Side-chain preferences of a minibinder against 5-carboxymethyl-2-hydroxymuconate Delta-isomerase

The starting design is an 86-residue minibinder that rests its second, third and fourth helices against 5-carboxymethyl-2-hydroxymuconate Delta-isomerase from Streptomycetaceae. All structures and binding outcomes described here are in silico predictions from a model's assessment of the interface, with no measurement behind them.

Target sequence: MPHITIDYSGELEAAFDRRAFVRELHPMVLARTGSAGVCKTFCRPAAETYAGEGEAGPVAFVHVEVGLLPGRPEPLKARLAEQVLALLDKHLPAAASPGGEVIRSAEIRDLAASYRLRNARRAVPVPHGSGG

Starting design: HRLSRDERAAIATLRRLARRRYGPDGDELVSSRKRFLIEPSAMEAAAEVVAESSDEEIEQILDNFAFDARFDGLKGFPAGIRPRPR

This is the structural model for those sequences.
């Protein structure tokens, strides 16, 4: 079930190979969380980004949030966030921003108890002779 | 690929806790999980998670796996496998 969002500064569009990143991210998340589900990732370019004040030049950033069912230990989630950052570093060139700085962050978020999942293509066949 | 000692120990822990949490159906749950984690790197990662987790955390991980397998991904997962009430 993992729900993932990747928010990135729009100026990174050419330099950030999101397909290559996601291809490695999904198996890593499933393995580290022990999930059998389908990772679902939104990649969301930001048209405008603002970071701090008093600094010269634009600052680009990427933030990855991984939403999970609750109950995993905090050290596991912290390590997963570090592994997301390591994978981001692999897929972001050293000079991806014209301003020369790309801030990276990752967070693991527990989903609320109200979370529901439905697969519209999943039909349960009705067995022959079913009375109940 | 052959399972390491650590991987074998992790599987034994999963079976014990799956049987505690799911009764006789726990063996089918663990077999389904192993079938899903066929890559050697994924199996090694799963063994590390088990080694770092408490029994209660492992039971929650199994419940989360059963949810995902049932509703989201694992073809042929038995619909009758359900956790015991807490």
């Amino acid at each position: 079930m993992p729900h993932i969002t990747i928010d990135y500064s729009g100026e990174l569009e050419a330099a950030f190979d999101r397909r290559a990143f996601v291809r490695e991210l999904h198996p890593m998340v499933l393995a580290r969380t022990g999930s059998a589900g389908v990772c679902k990732t939104f990649c969301r370019p930001a048209a405008e980004t603002y970071a701090g004040e008093g600094e010269a030049g634009p600052v680009a950033f990427v933030h990855v949030e991984v939403g999970l069912l609750p109950g995993r230990p905090e050290p596991l989630k912290a390590r997963l966030a570090e592994q997301v950052l390591a994978l981001l570093d692999k897929h972001l060139p050293a000079a991806a921003s014209p301003g020369g700085e790309v801030i990276r962050s990752a967070e693991i978020r527990d989903l609320a108890a109200s979370y529901r999942l439905r697969n519209a293509r999943r039909a349960v066949p009705v067995p022959h002779g079913s009375g109940g | 690929h052959r399972l390491s000692r650590d991987e074998r120990a992790a599987i034994a822990t999963l079976r014990r806790l799956a049987r505690r949490r799911y009764g006789p159906d726990g063996d089918e749950l663990v077999s389904s999980r192993k079938r899903f984690l066929i890559e050697p790197s994924a199996m090694e990662a799963a063994a590390e998670v088990v080694a770092e987790s408490s029994d209660e955390e492992i039971e929650q991980i199994l419940d989360n796996f059963a949810f995902d397998a049932r509703f989201d991904g694992l073809k042929g997962f038995p619909a009758g496998i359900r956790p015991r009430p807490r």

Helix 4 supplies most of the initial interface, running along the target loop from Leu69 to Pro73 and reaching the target's amino terminus and Leu117. Helices 2 and 4 both meet a second target loop, Gly34 to Val38. Helix 3 faces the target's helices, where binder Glu48 and Glu52 form salt bridges with target Arg32 and Arg79, respectively. Each step makes one mutation in the working design, the best variant so far, and is judged against it.

Step 1. Glu57 to Phe replaces an acid on binder helix 4 that lies against target Pro73. Predicted affinity decreases, and the mutation is set aside. The variant cannot be placed reliably on the target; possibly this position suits a charged group better than an aromatic ring.

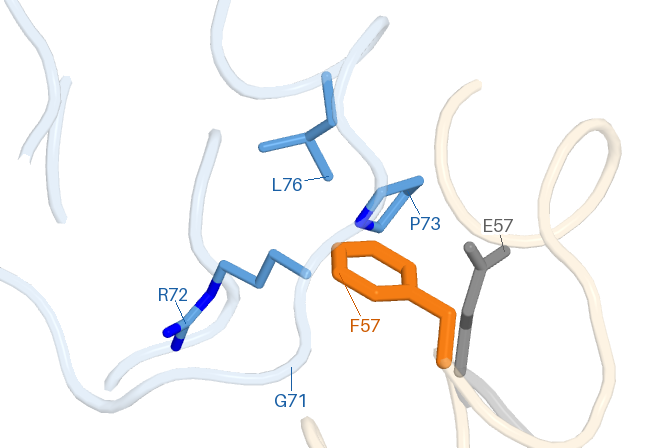
Glu57 to Phe overlaid on the earlier pose, with the old side chain gray, the new one orange and target Gly71, Arg72, Pro73 and Leu76 blue. Each close-up shows one of several predicted models, with close polar atoms joined by dashes; the text follows the consensus of the predictions, so the two can differ.

Step 2. Phe65 to Trp enlarges the helix 4 ring that contacts target Ala36. The variant underperforms in silico, so Phe65 stays. No dependable binding mode emerges, but the indole may be too large to fit against this loop.

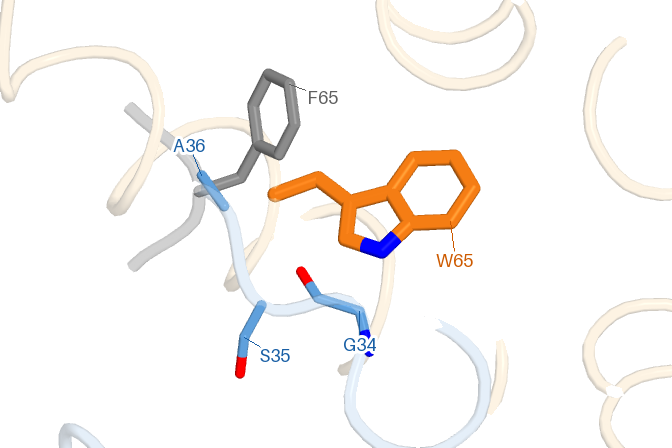
Phe65 to Trp beside target Gly34, Ser35 and Ala36.

Step 3. Val49 to Tyr puts a phenol on helix 3, where valine touches target Leu76. Predicted binding is reduced, and valine is retained. The geometry of the complex is uncertain, leaving crowding by the rigid ring as a tentative explanation.

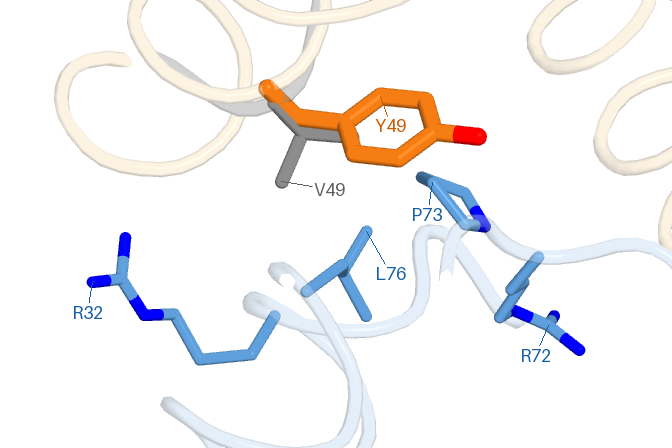
Val49 to Tyr overlaid on the earlier pose, near target Arg32, Arg72, Pro73 and Leu76.

Step 4. Gln60 to Phe exchanges a helix 4 amide resting on target Gly71 for a hydrophobic ring. Predicted affinity falls, and Gln60 remains. The variant has no well-defined placement; a glycine-containing turn may offer mostly polar backbone and little shelter for a ring.

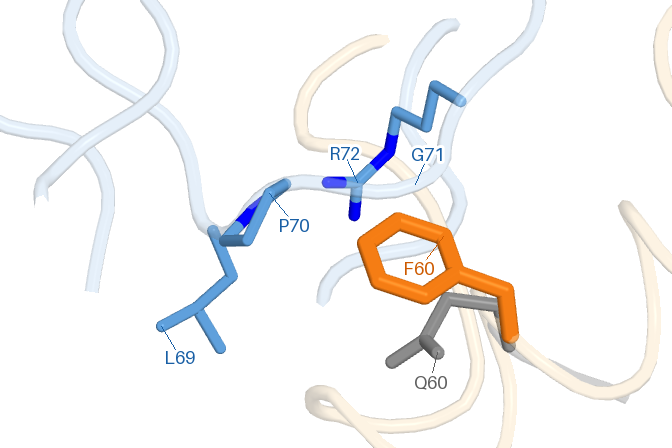
Gln60 to Phe overlaid on the earlier pose, beside target Leu69 to Arg72.

Step 5. Val49 to Trp substitutes the largest side chain for the valine next to target Leu76. This variant underperforms the working design in silico and is dropped. Its orientation is unresolved, but together with tyrosine it suggests that bulky aromatics fit poorly here.

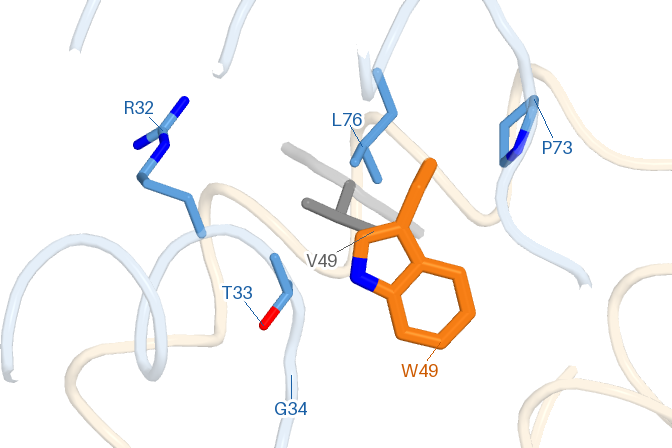
Val49 to Trp among target Arg32, Thr33, Gly34, Pro73 and Leu76.

Step 6. Ala45 to Pro alters a helix 3 residue that sits against target Arg32. Predicted binding is reduced, so alanine is kept. No trustworthy complex is obtained. Proline lacks the amide hydrogen used in helical hydrogen bonding and may distort this helix.

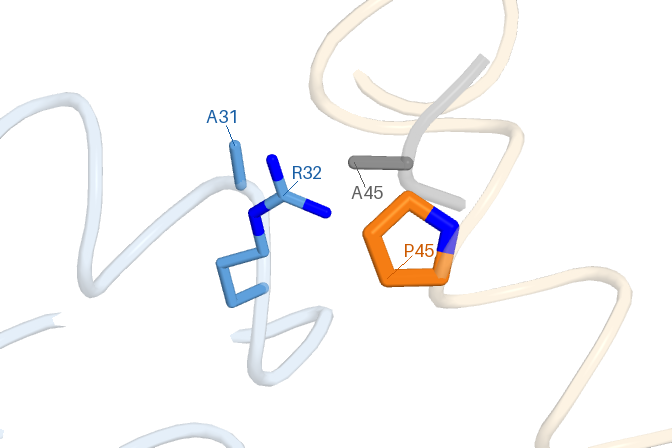
Ala45 to Pro beside target Ala31 and Arg32.

Step 7. Asp68 to Glu lengthens a helix 4 acid that hydrogen-bonds to target Ser35 and the Met1 backbone while touching Met1, Ala36 and Gly37. Predicted affinity decreases, and Asp68 stays. The new contacts cannot be assigned with confidence, although an extra methylene plausibly pushes the carboxylate out of a closely fitted site.

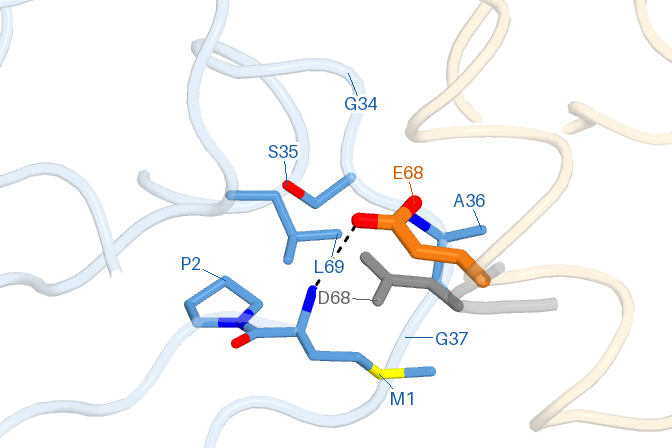
Asp68 to Glu with target Met1, Ser35, Ala36, Gly37 and Leu69.

Step 8. Asp72 to Glu lengthens the acid one helical turn further on. The aspartate hydrogen-bonds to the backbone of target Met1 and Val38, touches Gly37, Val38 and Leu117, and pairs with Lys40. Predicted affinity increases greatly, and this variant becomes the working design. Glu72 keeps the Met1 hydrogen bond and lies against Met1 and Leu117 as the binder shifts. Binder Glu52 and Glu57 gain salt bridges to target Arg32 and Arg79, respectively, and binder Val49 reaches target Ala31. Binder Arg33, Phe36 and Glu48 lose their respective links to target Gly34, Ala36 and Arg32. The longer side chain may permit a better seating of the whole interface.

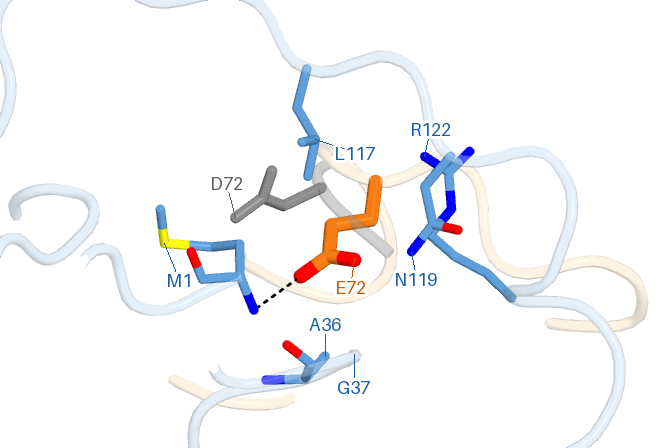
Asp72 to Glu near target Met1, Ala36, Gly37 and Leu117, with the old binder overlaid on the new pose.

Step 9. Asp27 to Pro changes a helix 2 residue with no persistent target contact. Predicted binding is sharply reduced, and the mutation is discarded. The binder finds no reliable position, perhaps because proline disrupts a helix that supports the binding face.

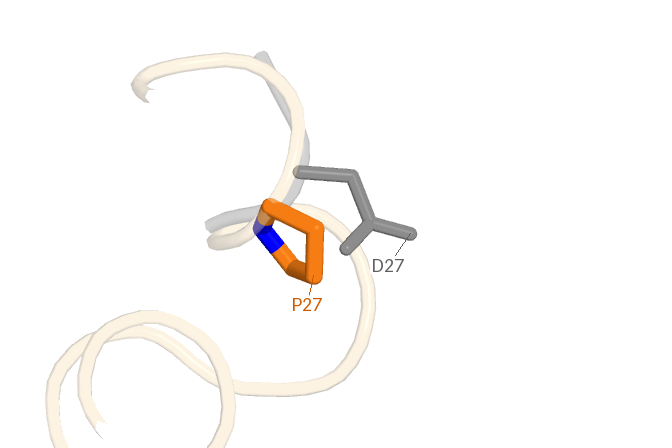
Asp27 to Pro overlaid on the earlier pose, with no target residue close enough to draw.

Step 10. Glu72 to Phe removes the carboxylate from the side chain that bonds to the target Met1 backbone and touches Met1 and Leu117. The variant outperforms the working design in silico and replaces it. The pose moves again, with Phe72 nestled among target Met1, Ala36, Leu69, Leu117 and Ala120. Binder Arg33 gains a hydrogen bond to the target Leu30 backbone and contact with Gly34, while binder Phe36 regains target Ala36. Reaching and filling this largely nonpolar patch appears to matter more than carrying a charge.

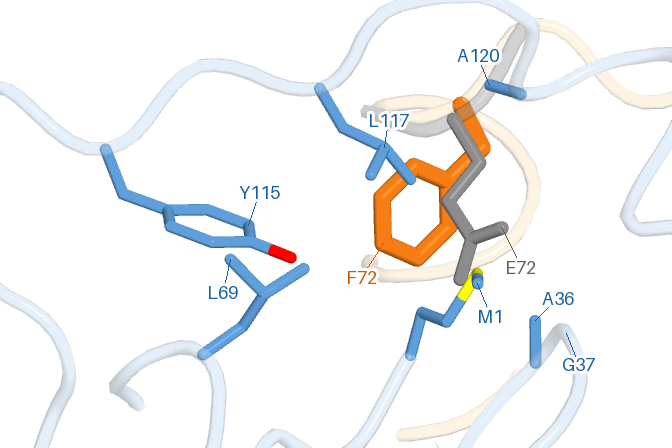
Glu72 to Phe among target Met1, Ala36, Leu69, Leu117 and Ala120.

Step 11. Phe36 to Tyr adds a hydroxyl to the helix 2 ring that now contacts target Ala36, Gly37 and Pro125. Predicted affinity declines, so phenylalanine is retained. In the shifted pose Tyr36 has no lasting contact, binder Arg33 loses target Leu30 and Gly34, and binder Ser41 leaves target Pro27. The hydroxyl may be too bulky or too costly to bury.

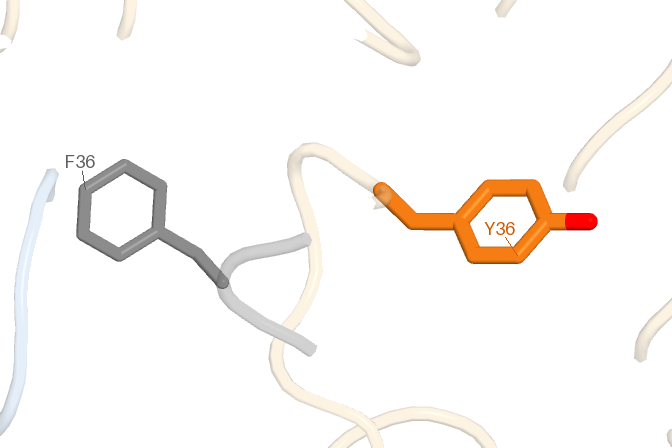
Phe36 to Tyr, with the old binder overlaid on the new pose and no target residue near enough to show.

Step 12. Pro40 to Asn places an amide at the end of helix 2, where proline makes no sustained contact with the target. Predicted binding is improved, and Asn40 is carried forward alongside Phe72. The asparagine meets target Leu30, binder Ala42 gains target Pro27 and Leu30, and binder Phe36 adds target Ser35. Binder Ser41 and Phe67 draw away from target Pro27 and Leu69, respectively. The benefit could come from the new side chain, a less constrained backbone, or both.

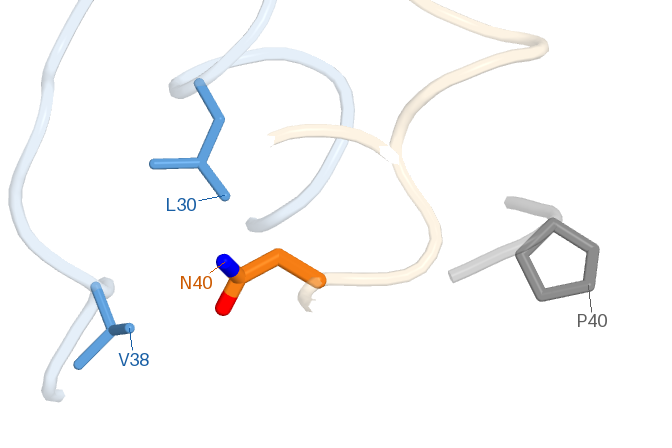
Pro40 to Asn near target Leu30 and Val38, with the old binder overlaid on the new pose.

Step 13. Val49 to Gln introduces a flexible polar group where valine now touches target Ala31 and Arg32. Predicted binding is essentially unchanged, and valine stays. Gln49 keeps only Arg32, while binder Arg33 loses target Gly34 and Ser35 and binder Ala42 loses target Leu30. Glutamine may adapt where the aromatics could not, although those were tested in an earlier pose.

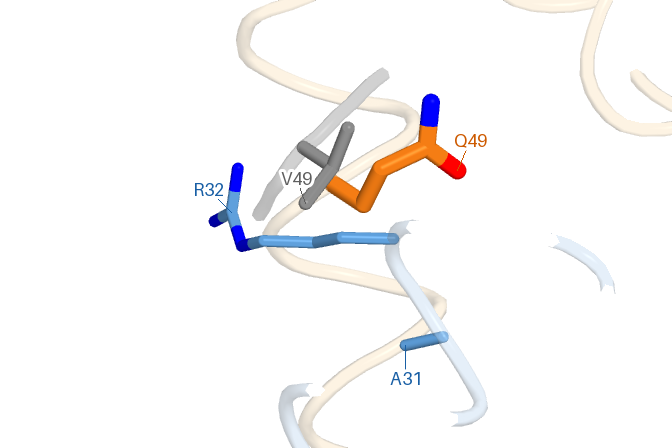
Val49 to Gln beside target Ala31 and Arg32.

Step 14. Glu57 to Asp shortens the acid now paired with target Arg79. The variant performs about equally in silico and is not adopted. Asp57 preserves the salt bridge, and binder Phe67 recovers contact with target Leu69. Charge seems more important than length at this position.

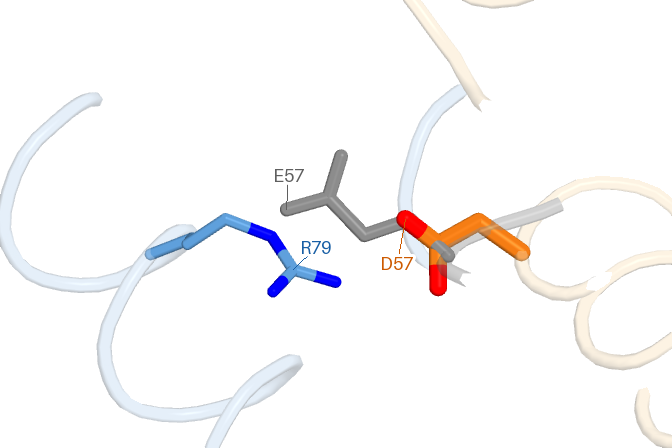
Glu57 to Asp beside target Arg79.

Step 15. Phe71 to Ile trades a helix 4 ring lying on target Leu69 for a branched aliphatic group. Predicted affinity holds about level, and Phe71 remains. Ile71 has no stable target partner, and binder Ala42 loses target Leu30, which suggests that neither contact is essential.

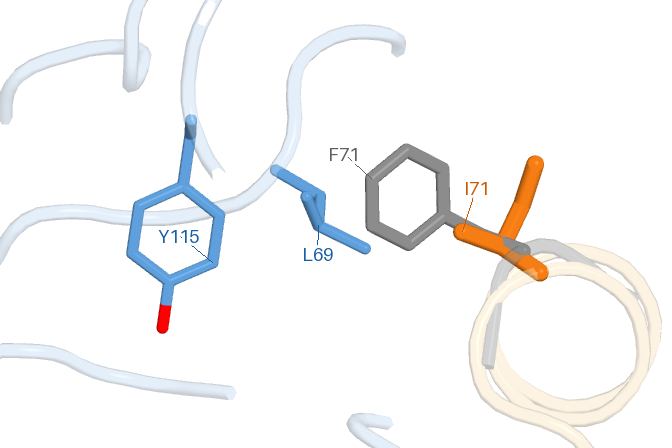
Phe71 to Ile near target Leu69 and Tyr115.

Step 16. Phe67 to Glu puts a charge at a helix 4 position that only grazes target Pro70. Predicted binding is much the same, leaving the working design as it is. Glu67 forms no consistent contact, so the position is probably peripheral in this pose.

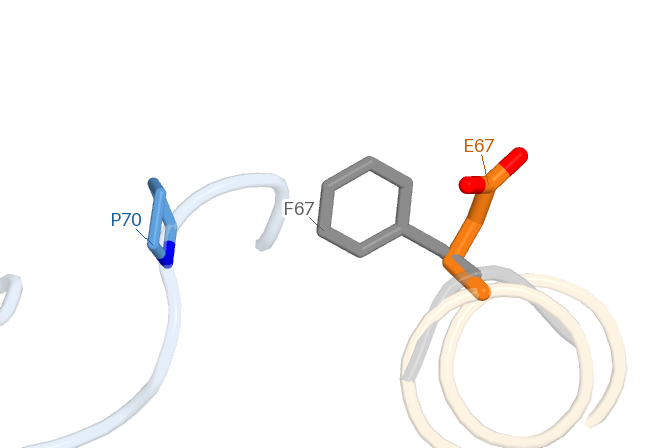
Phe67 to Glu near target Pro70.

Step 17. Ser41 to Gly removes the side chain between helices 2 and 3 that brushes target Pro27. There is no appreciable change in predicted affinity, and serine is kept. Glycine makes the same marginal contact, implying that the hydroxyl contributes little.

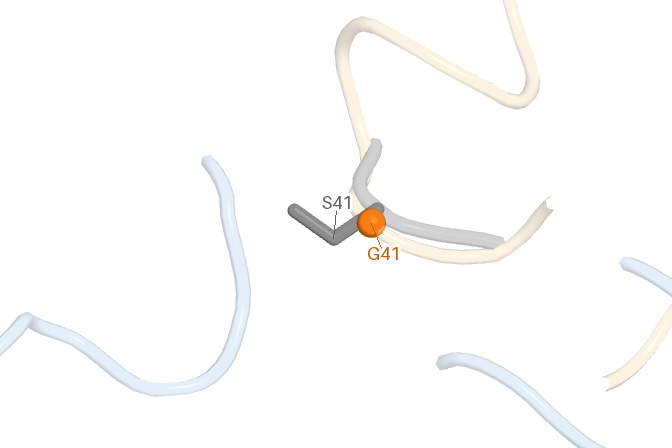
Ser41 to Gly, with no target residue within drawing distance.

Step 18. Ala42 to Ile enlarges a helix 3 residue tucked against target Pro27 and Leu30. The variant underperforms in silico, so Ala42 stays. Isoleucine keeps both partners, but binder Asn40 moves from target Leu30 to Val38. The branched side chain may crowd its neighbour away from a more favorable contact.

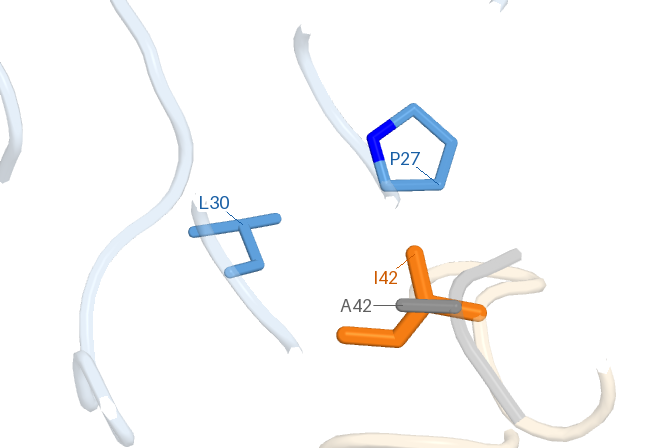
Ala42 to Ile against target Pro27 and Leu30.

Step 19. Ala45 to Lys introduces a long cationic side chain where alanine now touches target Pro27. Predicted binding is effectively unchanged, and the mutation is not retained. Lys45 contacts target Pro27, Met28 and Ala31 but brings its charge near Arg32, so repulsion may cancel the added packing.

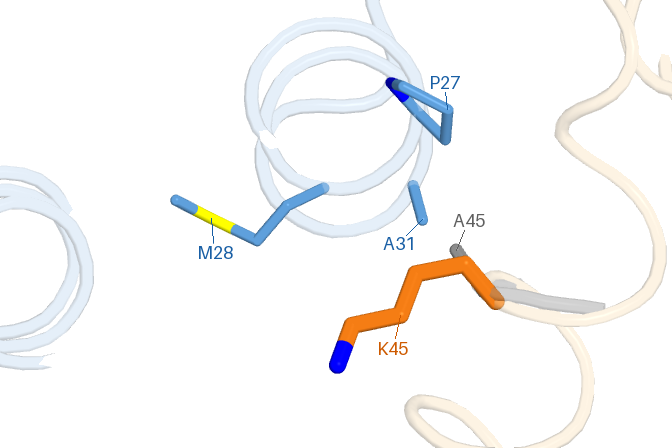
Ala45 to Lys beside target Pro27, Met28 and Ala31.

The best design overall is the one reached in step 12, which differs from the start by Pro40 to Asn and Asp72 to Phe, the latter by way of glutamate. It far outperforms the starting design in silico, and its interface is predicted with confidence.

Final design: HRLSRDERAAIATLRRLARRRYGPDGDELVSSRKRFLIENSAMEAAAEVVAESSDEEIEQILDNFAFDARFFGLKGFPAGIRPRPR

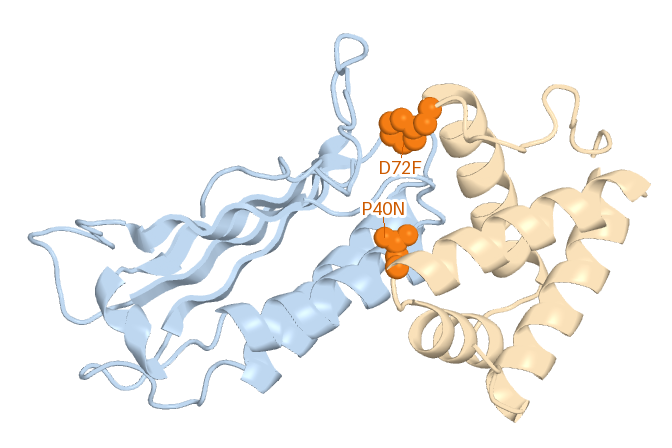
The whole final complex, with the target pale blue, the binder pale orange and the altered side chains, Asn40 and Phe72, as orange spheres.

The predictions favor a binder that surrounds the target's Gly34 to Gly37 loop with phenyl rings. Binder Phe72 connects that loop to the nonpolar patch of target Met1, Leu69 and Leu117, while binder Phe36 and Phe65 also cover target Ala36. Polar contacts accompany this packing: binder Arg33 hydrogen-bonds to the backbone of target Leu30 and Ser35, and binder Glu52, Glu57 and Asp68 pair with target Arg32, Arg79 and Arg72, respectively. Either acid serves at position 57, whereas the shorter one is preferred at 68, at least in the starting pose. Near target Pro27 and Leu30, the favored binder residues are asparagine at 40 and a small alanine at 42.

Binder positions 41, 67 and 71 tolerate the replacements tried, as do 49 with glutamine and 45 with lysine, all without a predicted gain. The predictions disfavor proline at helical positions 27, 40 and 45, the aromatics tried at 49, 57 and 60, and added bulk at the closely fitted positions 36, 42, 65 and 68.